Target, a META domain-containing protein from Xanthomonadaceae: MTMPRSAGLLPLLLLVACSGAMAPDPGPTDAAADPLAQVGRWSLQGATDARGQPIAEVLPGGRALHALAFGGGRVAIEHGCNHIGGSYRIESGGWLRVGEMESTLMACEDQALMAADAAVAGLLEGRAQWRIAESYPERLVLEHDDGRSSRWVADRPPH

Starting design, a 75-residue minibinder: MRTFPFEKQGEIVDFEFDPRTGLLYPPEPAKLIDEILADPELLASFARFIEEIVAELGYGEAILSRKGVRLVPPR

Backbone model:
């Protein structure tokens, strides 16, 4: 024990208090704080599990077909067999929270794509750290609480 | 309340339809839906099962979530 005799619990409490509780987060009071929606659409590049291995289910036939569209508090997964969507919000500390995903149930003969629909939806549901690299086209990385990661590219015309 | 039998691996799972909410659901919806979503062949057969119910009851579409399937009226 290397703590000084001056209230040893106070140093630990001060460390907790110094974890960033001073600054107000730009949450609901920042109407311009949705950079995911500003890009419009994001094309899937790939995803990795918590061990860094590729998640093959999101690449039906080895190809990433899905895209994300953020806007109006809703995220949609596009270019699959079915229409898939859920609520989302940007939370303080660089977090994205995606609510329970809902999907249409149209019959689709491409079973690998139906499985990919489910895999992408399951990947997105929950909470992730998000970051956007300043490149053209923009690149989005989602790092999920469970250690999975996904990479996306803005759907931009070439320069 | 009507029931609709879904065949899963040789067993029958009865889905109940509540016309007041539009919800079509099995006894343990989150567990069963997770199993269906993990199996591409089962998901395909489930989608056909739901399409037939939508048509029979005169609904427009079906929305899957972990609570079951919500039937949406035609536009």
């Amino acid at each position: 024990m290397t703590m000084p005799r001056s209230a040893g619990l106070l140093p630990l409490l001060l460390l907790v208090a110094c974890s960033g509780a001073m600054a107000p987060d730009p949450g609901p009071t920042d109407a311009a704080a949705d950079p995911l929606a500003q890009v419009g659409r994001w094309s899937l590049q790939g995803a990795t599990d918590a061990r860094g291995q590729p998640i093959a289910e999101v690449l039906p036939g080895g190809r990433a077909l899905h895209a994300l569209a953020f806007g109006g508090g809703r995220v949609a997964i596009e270019h699959g067999c079915n229409h898939i969507g859920g609520s989302y919000r940007i939370e303080s500390g660089g977090w994205l929270r995606v609510g329970e995903m809902e999907s249409t149930l149209m019959a689709c003969e491409d079973q690998a794509l139906m499985a990919a629909d489910a895999a992408v939806a399951g990947l997105l549901e929950g909470r992730a750290q998000w970051r956007i690299a300043e490149s053209y086209p923009e690149r989005l990385v989602l790092e999920h609480d469970d250690g999975r990661s996904s990479r996306w590219v803005a759907d931009r015309p070439p320069h | 309340m009507r029931t609709f039998p879904f065949e899963k691996q040789g067993e029958i799972v009865d889905f109940e339809f509540d016309p007041r909410t539009g919800l079509l659901y099995p006894p343990e919806p989150a567990k069963l839906i997770d199993e269906i979503l993990a199996d591409p062949e089962l998901l395909a057969s489930f989608a056909r099962f739901i399409e037939e119910i939508v048509a029979e009851l005169g609904y427009g579409e079906a929305i899957l979530s972990r609570k079951g399937v919500r039937l949406v009226p035609p536009r």

The site comprises a target loop running from E100 to E109, the helical residues Q111, M114, A115 and A118, and E125 in another loop. Acidic side chains lie alongside a nonpolar patch that includes L105, A107 and M114. All structures and binding effects here are calculated, and none is measured.

In the starting design, binder L37 in helix 1 rests on target A118. From helix 2, P40, L43 and A44 cover target Q111, M114 and A115, while F46 and I50 meet target L105 and E51 hydrogen-bonds to the backbone of target A107. Binder strand 4 runs along the target loop, with a backbone hydrogen bond from L64 to target S103. In strand 5, V69 touches target L105 and R70 forms a salt bridge with target E102.

Trial 1, R66F, is predicted to weaken binding. Binder R66 sits in the loop after strand 4 and only grazes target E100. The variant has no reliable pose, so its contacts cannot be read. A plausible cost is the exchange of a positive charge for a nonpolar ring beside an acidic surface.

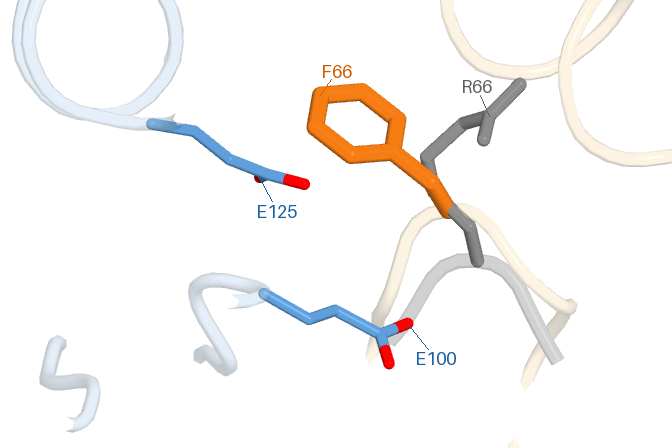
R66F with target E100 and E125, the old side chain in gray, the new one in orange and the target residues in blue. These views use one predicted model apiece and draw its polar contacts as dashes; a bond that most other predictions lack is treated as absent in the text.

Trial 2, R66W, gives a much poorer predicted binder. Again the arginine near target E100 gives way to an aromatic ring, and again the binder cannot be placed with confidence. The two results suggest that bulky, uncharged rings do not suit this loop position.

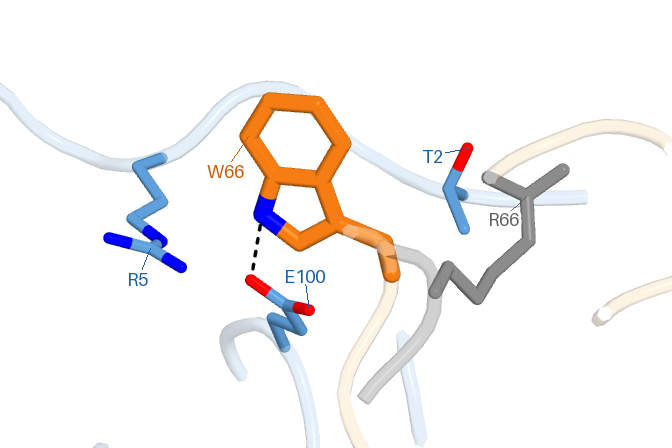
R66W with target T2, R5 and E100.

In trial 3, A62Y, predicted binding is greatly reduced. Binder A62 in strand 4 lies lightly against target S103, T104 and L105. The tyrosine variant yields no dependable pose, but one inference is that a large ring lacks room where the strand approaches the target loop.

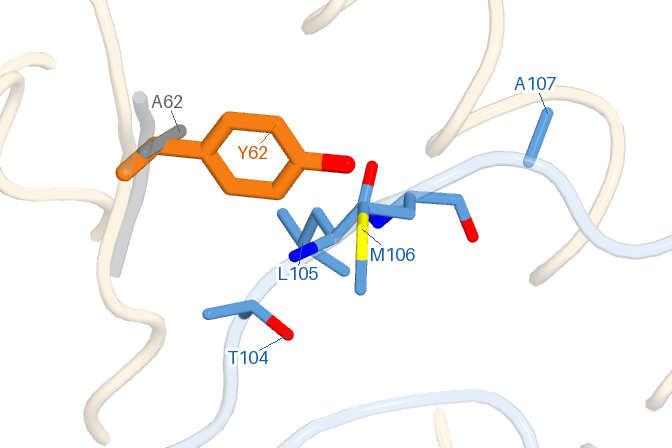
A62Y, with the variant laid onto the earlier design's pose, beside target T104, L105, M106 and A107.

Trial 4, I63G, lowers predicted affinity. Binder I63, also in strand 4, lies across target E102 and T104, and with glycine the pose becomes uncertain. Glycine removes the side chain that makes those contacts and tends to loosen a strand, and either effect could contribute. The starting sequence remains the working design.

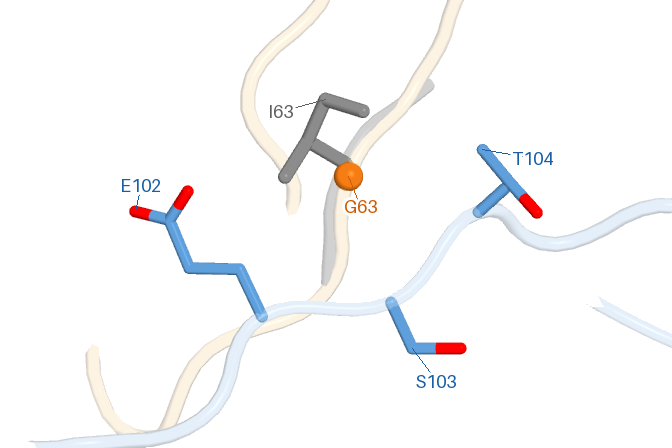
I63G, with the variant overlaid on the earlier design's pose, beside target E102, S103 and T104.

Trial 5, P29S, is predicted to strengthen binding greatly. Position 29 is in a binder loop, and neither proline nor serine keeps a consistent contact with the target, so the contacts do not explain the gain. Serine frees a backbone that proline constrains, which might change how the binder folds or seats itself. P29S enters the working design.

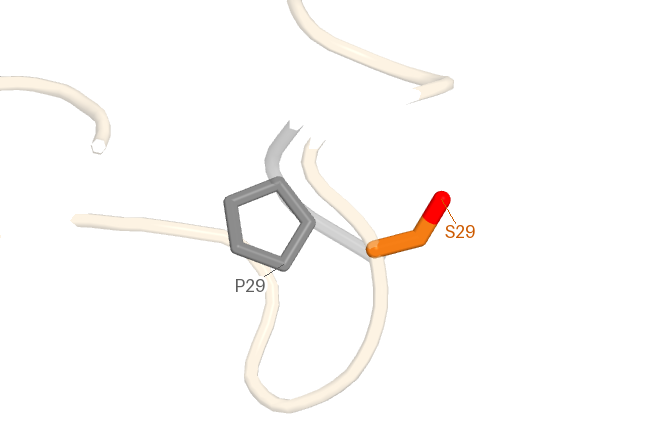
P29S, with the old binder laid onto the new pose and no target residue near enough to be drawn.

With P40A in trial 6, predicted binding is improved. Binder P40 in helix 2 presses against target Q111 and A115, whereas alanine only brushes them. Added contact at this position is therefore not the reason; perhaps the smaller, less constrained residue lets the helix settle more comfortably. The working design is now P29S/P40A.

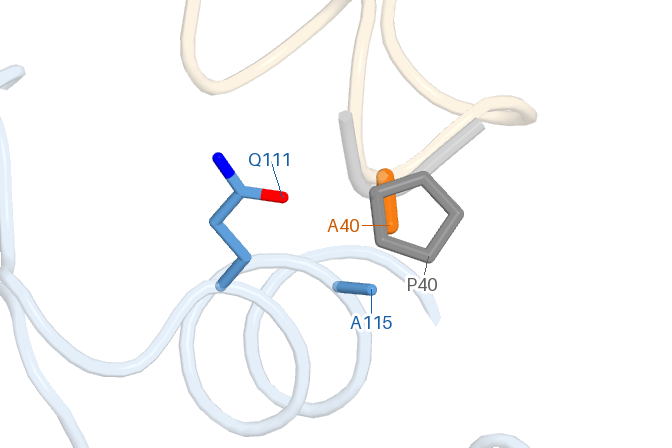
P40A with target Q111 and A115.

Trial 7, R66E, is disfavored by the calculation. In the working design, binder R66 now forms a salt bridge with target E125. Glutamate gives that up and puts a negative charge near both target E100 and E125. It does touch E100 and makes a backbone hydrogen bond to it, and binder E51 gains contact with target M106, but binder S65 and K67 lose their packing against E100. Charge repulsion and the lost bridge probably outweigh the additions.

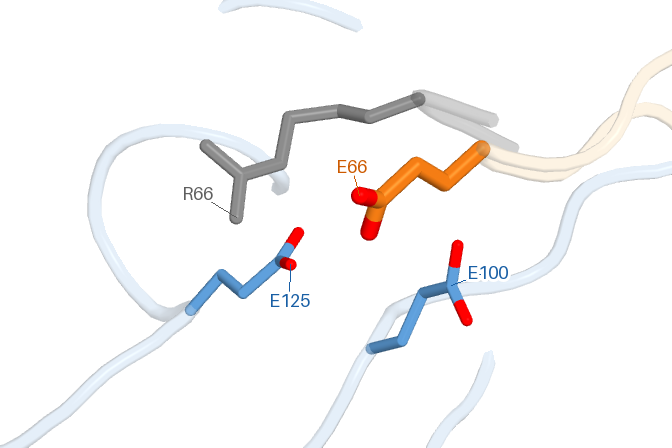
R66E with target E100 and E125.

Trial 8, R66K, leaves predicted binding essentially unchanged. Lysine only skims target E125 where arginine forms a salt bridge, and binder E51 again picks up target M106. Taken with the aromatic and acidic variants, this suggests that positive charge at position 66 matters more than the particular bridge. The working design keeps R66.

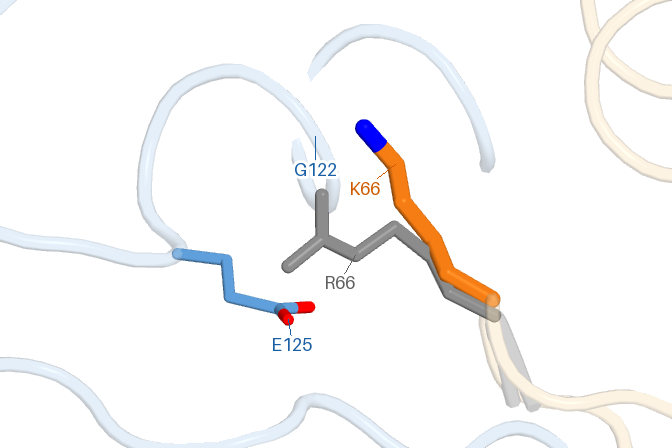
R66K with target G122 and E125.

In trial 9, A44F, predicted affinity is higher. Alanine at this helix 2 position reaches only target Q111. Phenylalanine keeps that contact and extends to target A107, C108 and M114, and binder A40 now sits firmly against Q111. The ring appears to fill a largely nonpolar space between the target's loop and helix. The working design becomes P29S/P40A/A44F.

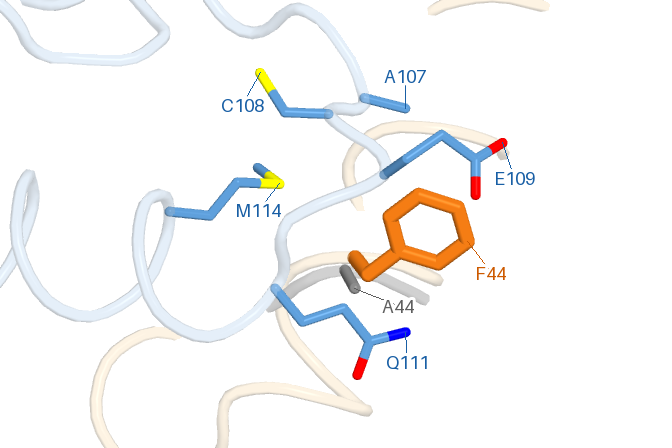
A44F with target A107, C108, E109, Q111 and M114.

Trial 10, L64M, makes little difference to predicted affinity. Both residues hold the backbone hydrogen bond from strand 4 to target S103 and lie against target L105, although the variant loses the contact between binder L37 and target A118. The hydrogen bond needs no particular side chain, and methionine seems an adequate nonpolar stand-in. L64 stays.

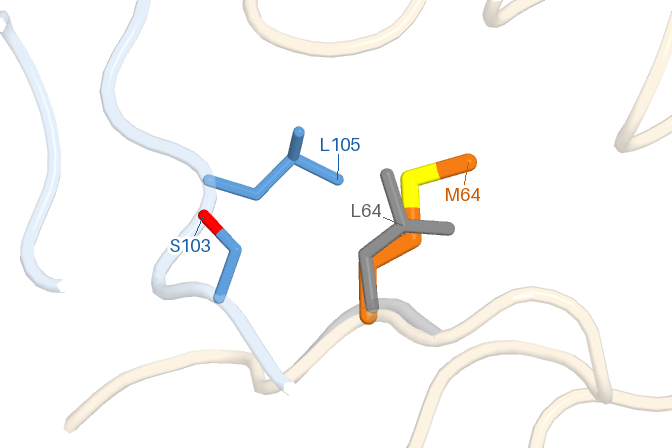
L64M with target S103 and L105.

After E61K in trial 11, predicted binding is about the same. Binder E61 in strand 4 has a glancing contact with target T104, and lysine has no persistent contact at all. Reversing the charge probably matters little because this side chain is at the margin of the interface. The substitution is not kept.

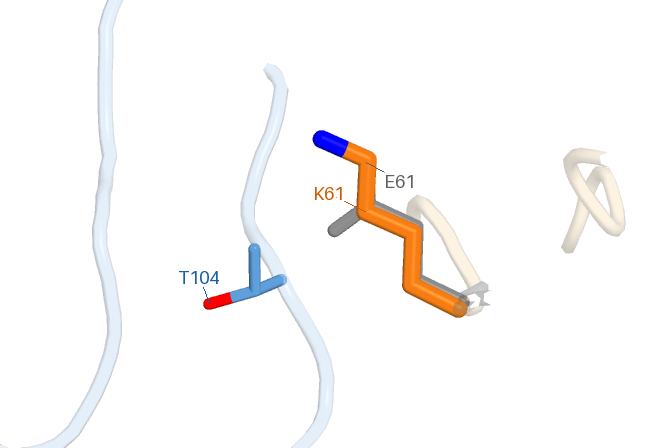
E61K with target T104.

Trial 12, A47I, is predicted to weaken binding sharply. Binder A47 in helix 2 fits against target L105 and A107. Isoleucine retains only L105, and the pose shifts: binder F44 loses target C108 and binder F46 loses L105, while binder V69 gains contact with L105. The branched side chain likely acts as a wedge in a space sized for alanine, displacing its neighbors along the helix.

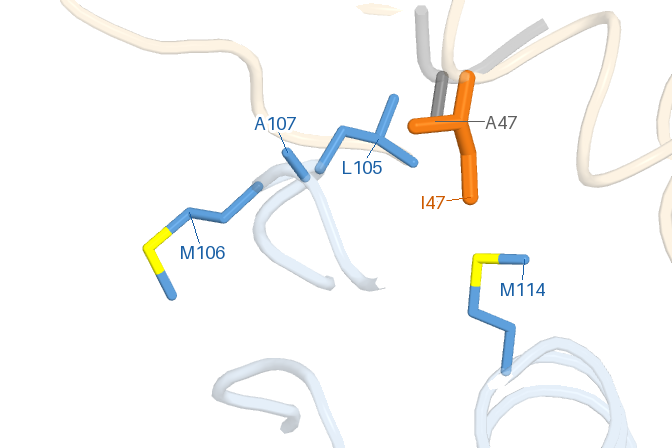
A47I with target L105, M106, A107 and M114.

Trial 13, F44Y, gives a comparable predicted binder. Tyrosine covers target A107, C108, Q111 and M114 just as phenylalanine does. The shared aromatic ring seems to supply what matters, with no evident benefit or penalty from the hydroxyl. F44 remains in the working design.

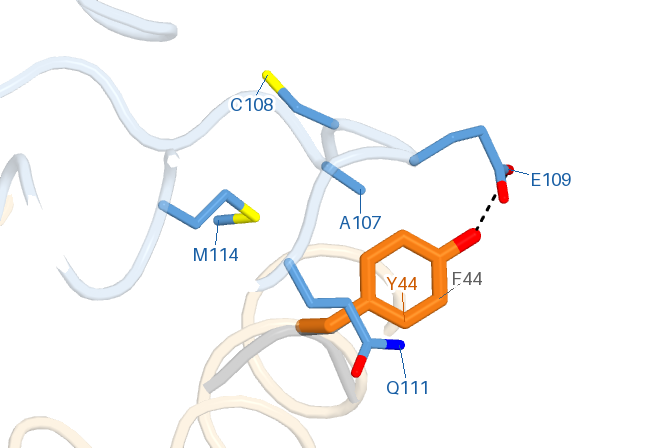
F44Y with target A107, C108, E109, Q111 and M114.

In trial 14, E41A, predicted affinity holds roughly level. Glutamate and alanine at this helix 2 position both make only faint contact with target Q111. Elsewhere, binder K67 gains a backbone hydrogen bond to target E100, and binder L37 loses target A118. The acidic side chain appears to contribute little to the interface, and the substitution is not carried forward.

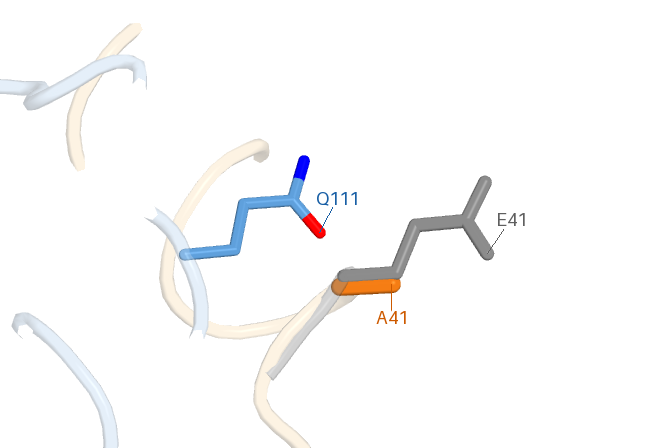
E41A with target Q111.

Trial 15, E41P, is neither favored nor disfavored by the calculation. Proline keeps the same marginal contact with target Q111. It often disrupts helices, but is probably tolerated here because position 41 lies near the start of helix 2, where a backbone NH is not needed for helical hydrogen bonds. E41 stays.

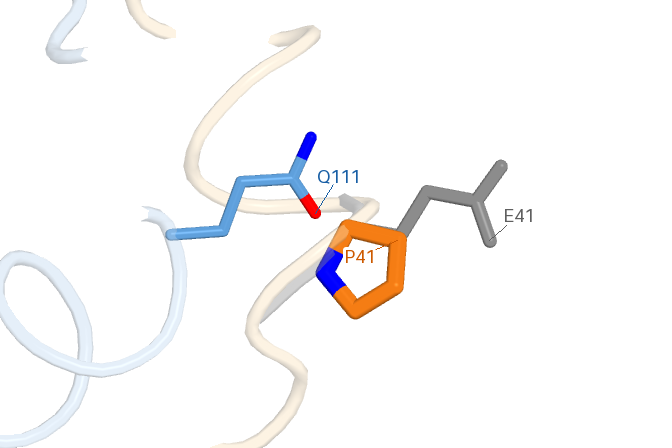
E41P with target Q111.

With S65E in trial 16, predicted binding is reduced. Binder S65 in strand 4 nestles against target E100 and hydrogen-bonds to it. Glutamate loses these interactions and brings its charge close to target E102, which in turn loses its contact with binder I63 and its salt bridge with binder R70. Binder R66 gains contact with E100, apparently too little to compensate. A small hydroxyl donor seems to suit this acidic stretch better than another carboxylate.

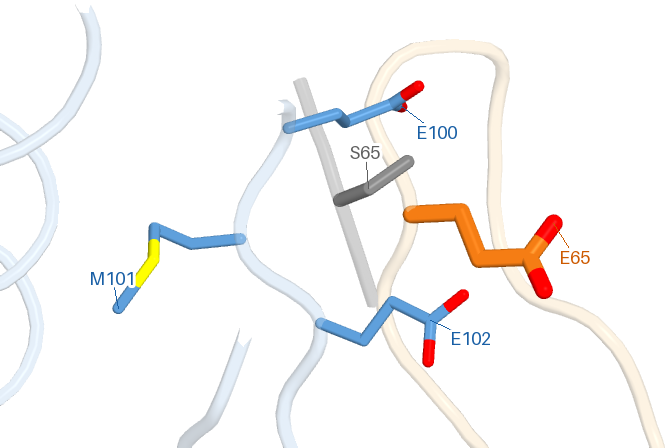
S65E with target E100, M101 and E102.

Trial 17, A62I, yields a poorer predicted binder. Isoleucine touches target S103, T104 and L105 as lightly as alanine does, and the losses appear elsewhere. Binder E51 no longer packs against target A107, binder I63 leaves target T104, and the salt bridge from binder R70 to target E102 breaks. Together with A62Y, this suggests that extra bulk at position 62 disturbs the seating of the strand.

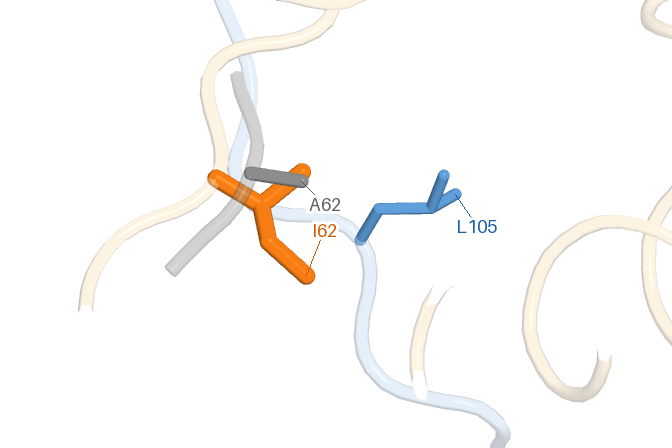
A62I, with the old binder laid onto the new pose, beside target L105.

In trial 18, I63F, predicted affinity is lower. Phenylalanine meets target E102 and T104 as isoleucine does, so the contacts offer no clear explanation. Since glycine is also disfavored, the position may prefer a medium-sized, beta-branched side chain that supports the strand. I63 is retained.

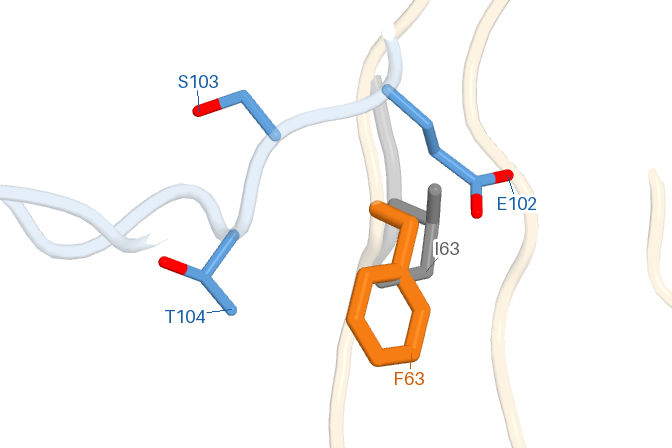
I63F with target E102, S103 and T104.

The best design overall is P29S/P40A/A44F, a far better predicted binder than the starting design, with a confidently modelled interface.

Final sequence: MRTFPFEKQGEIVDFEFDPRTGLLYPPESAKLIDEILADAELLFSFARFIEEIVAELGYGEAILSRKGVRLVPPR

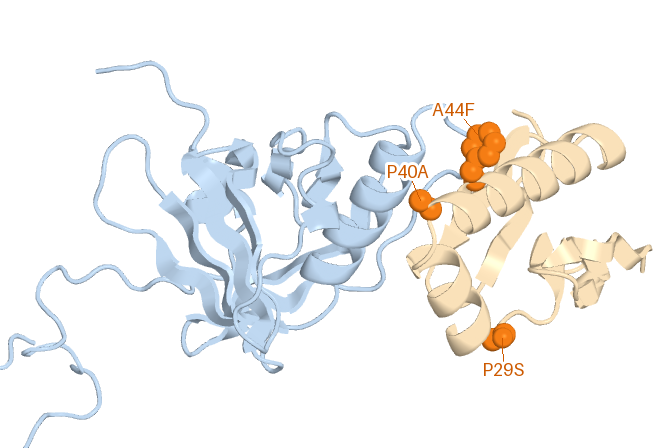
The whole final complex, with the target in pale blue, the binder in pale orange and the side chains that differ from the start as orange spheres.

The predictions favor a binder that covers the target's nonpolar patch with a helix of well-matched side-chain sizes. Binder position 44 suits an aromatic ring, F or Y, spanning target A107, C108, Q111 and M114, while alanine is preferred to isoleucine at 47 and to proline at 40. Binder L37, L43, F46 and I50 supply further nonpolar contact with target A118, M114 and L105, and binder R48 and E51 meet target A107, though none of these is varied. Away from the interface, serine is strongly favored over proline at binder position 29, for reasons the contacts do not reveal.

Along the target loop, the predictions favor a closely seated binder strand: a small residue at 62, isoleucine at 63, leucine or methionine at 64 with its backbone bonded to target S103, and serine at 65 facing target E100. Positive charge suits the acidic edge, with R or K at binder position 66 near target E125 and binder R70 paired with target E102. Binder positions 41 and 61 tolerate the substitutions tried. The changes to avoid are added bulk at 47 or 62, glycine or phenylalanine at 63, aromatic rings at 66, and negative charge at 65 or 66.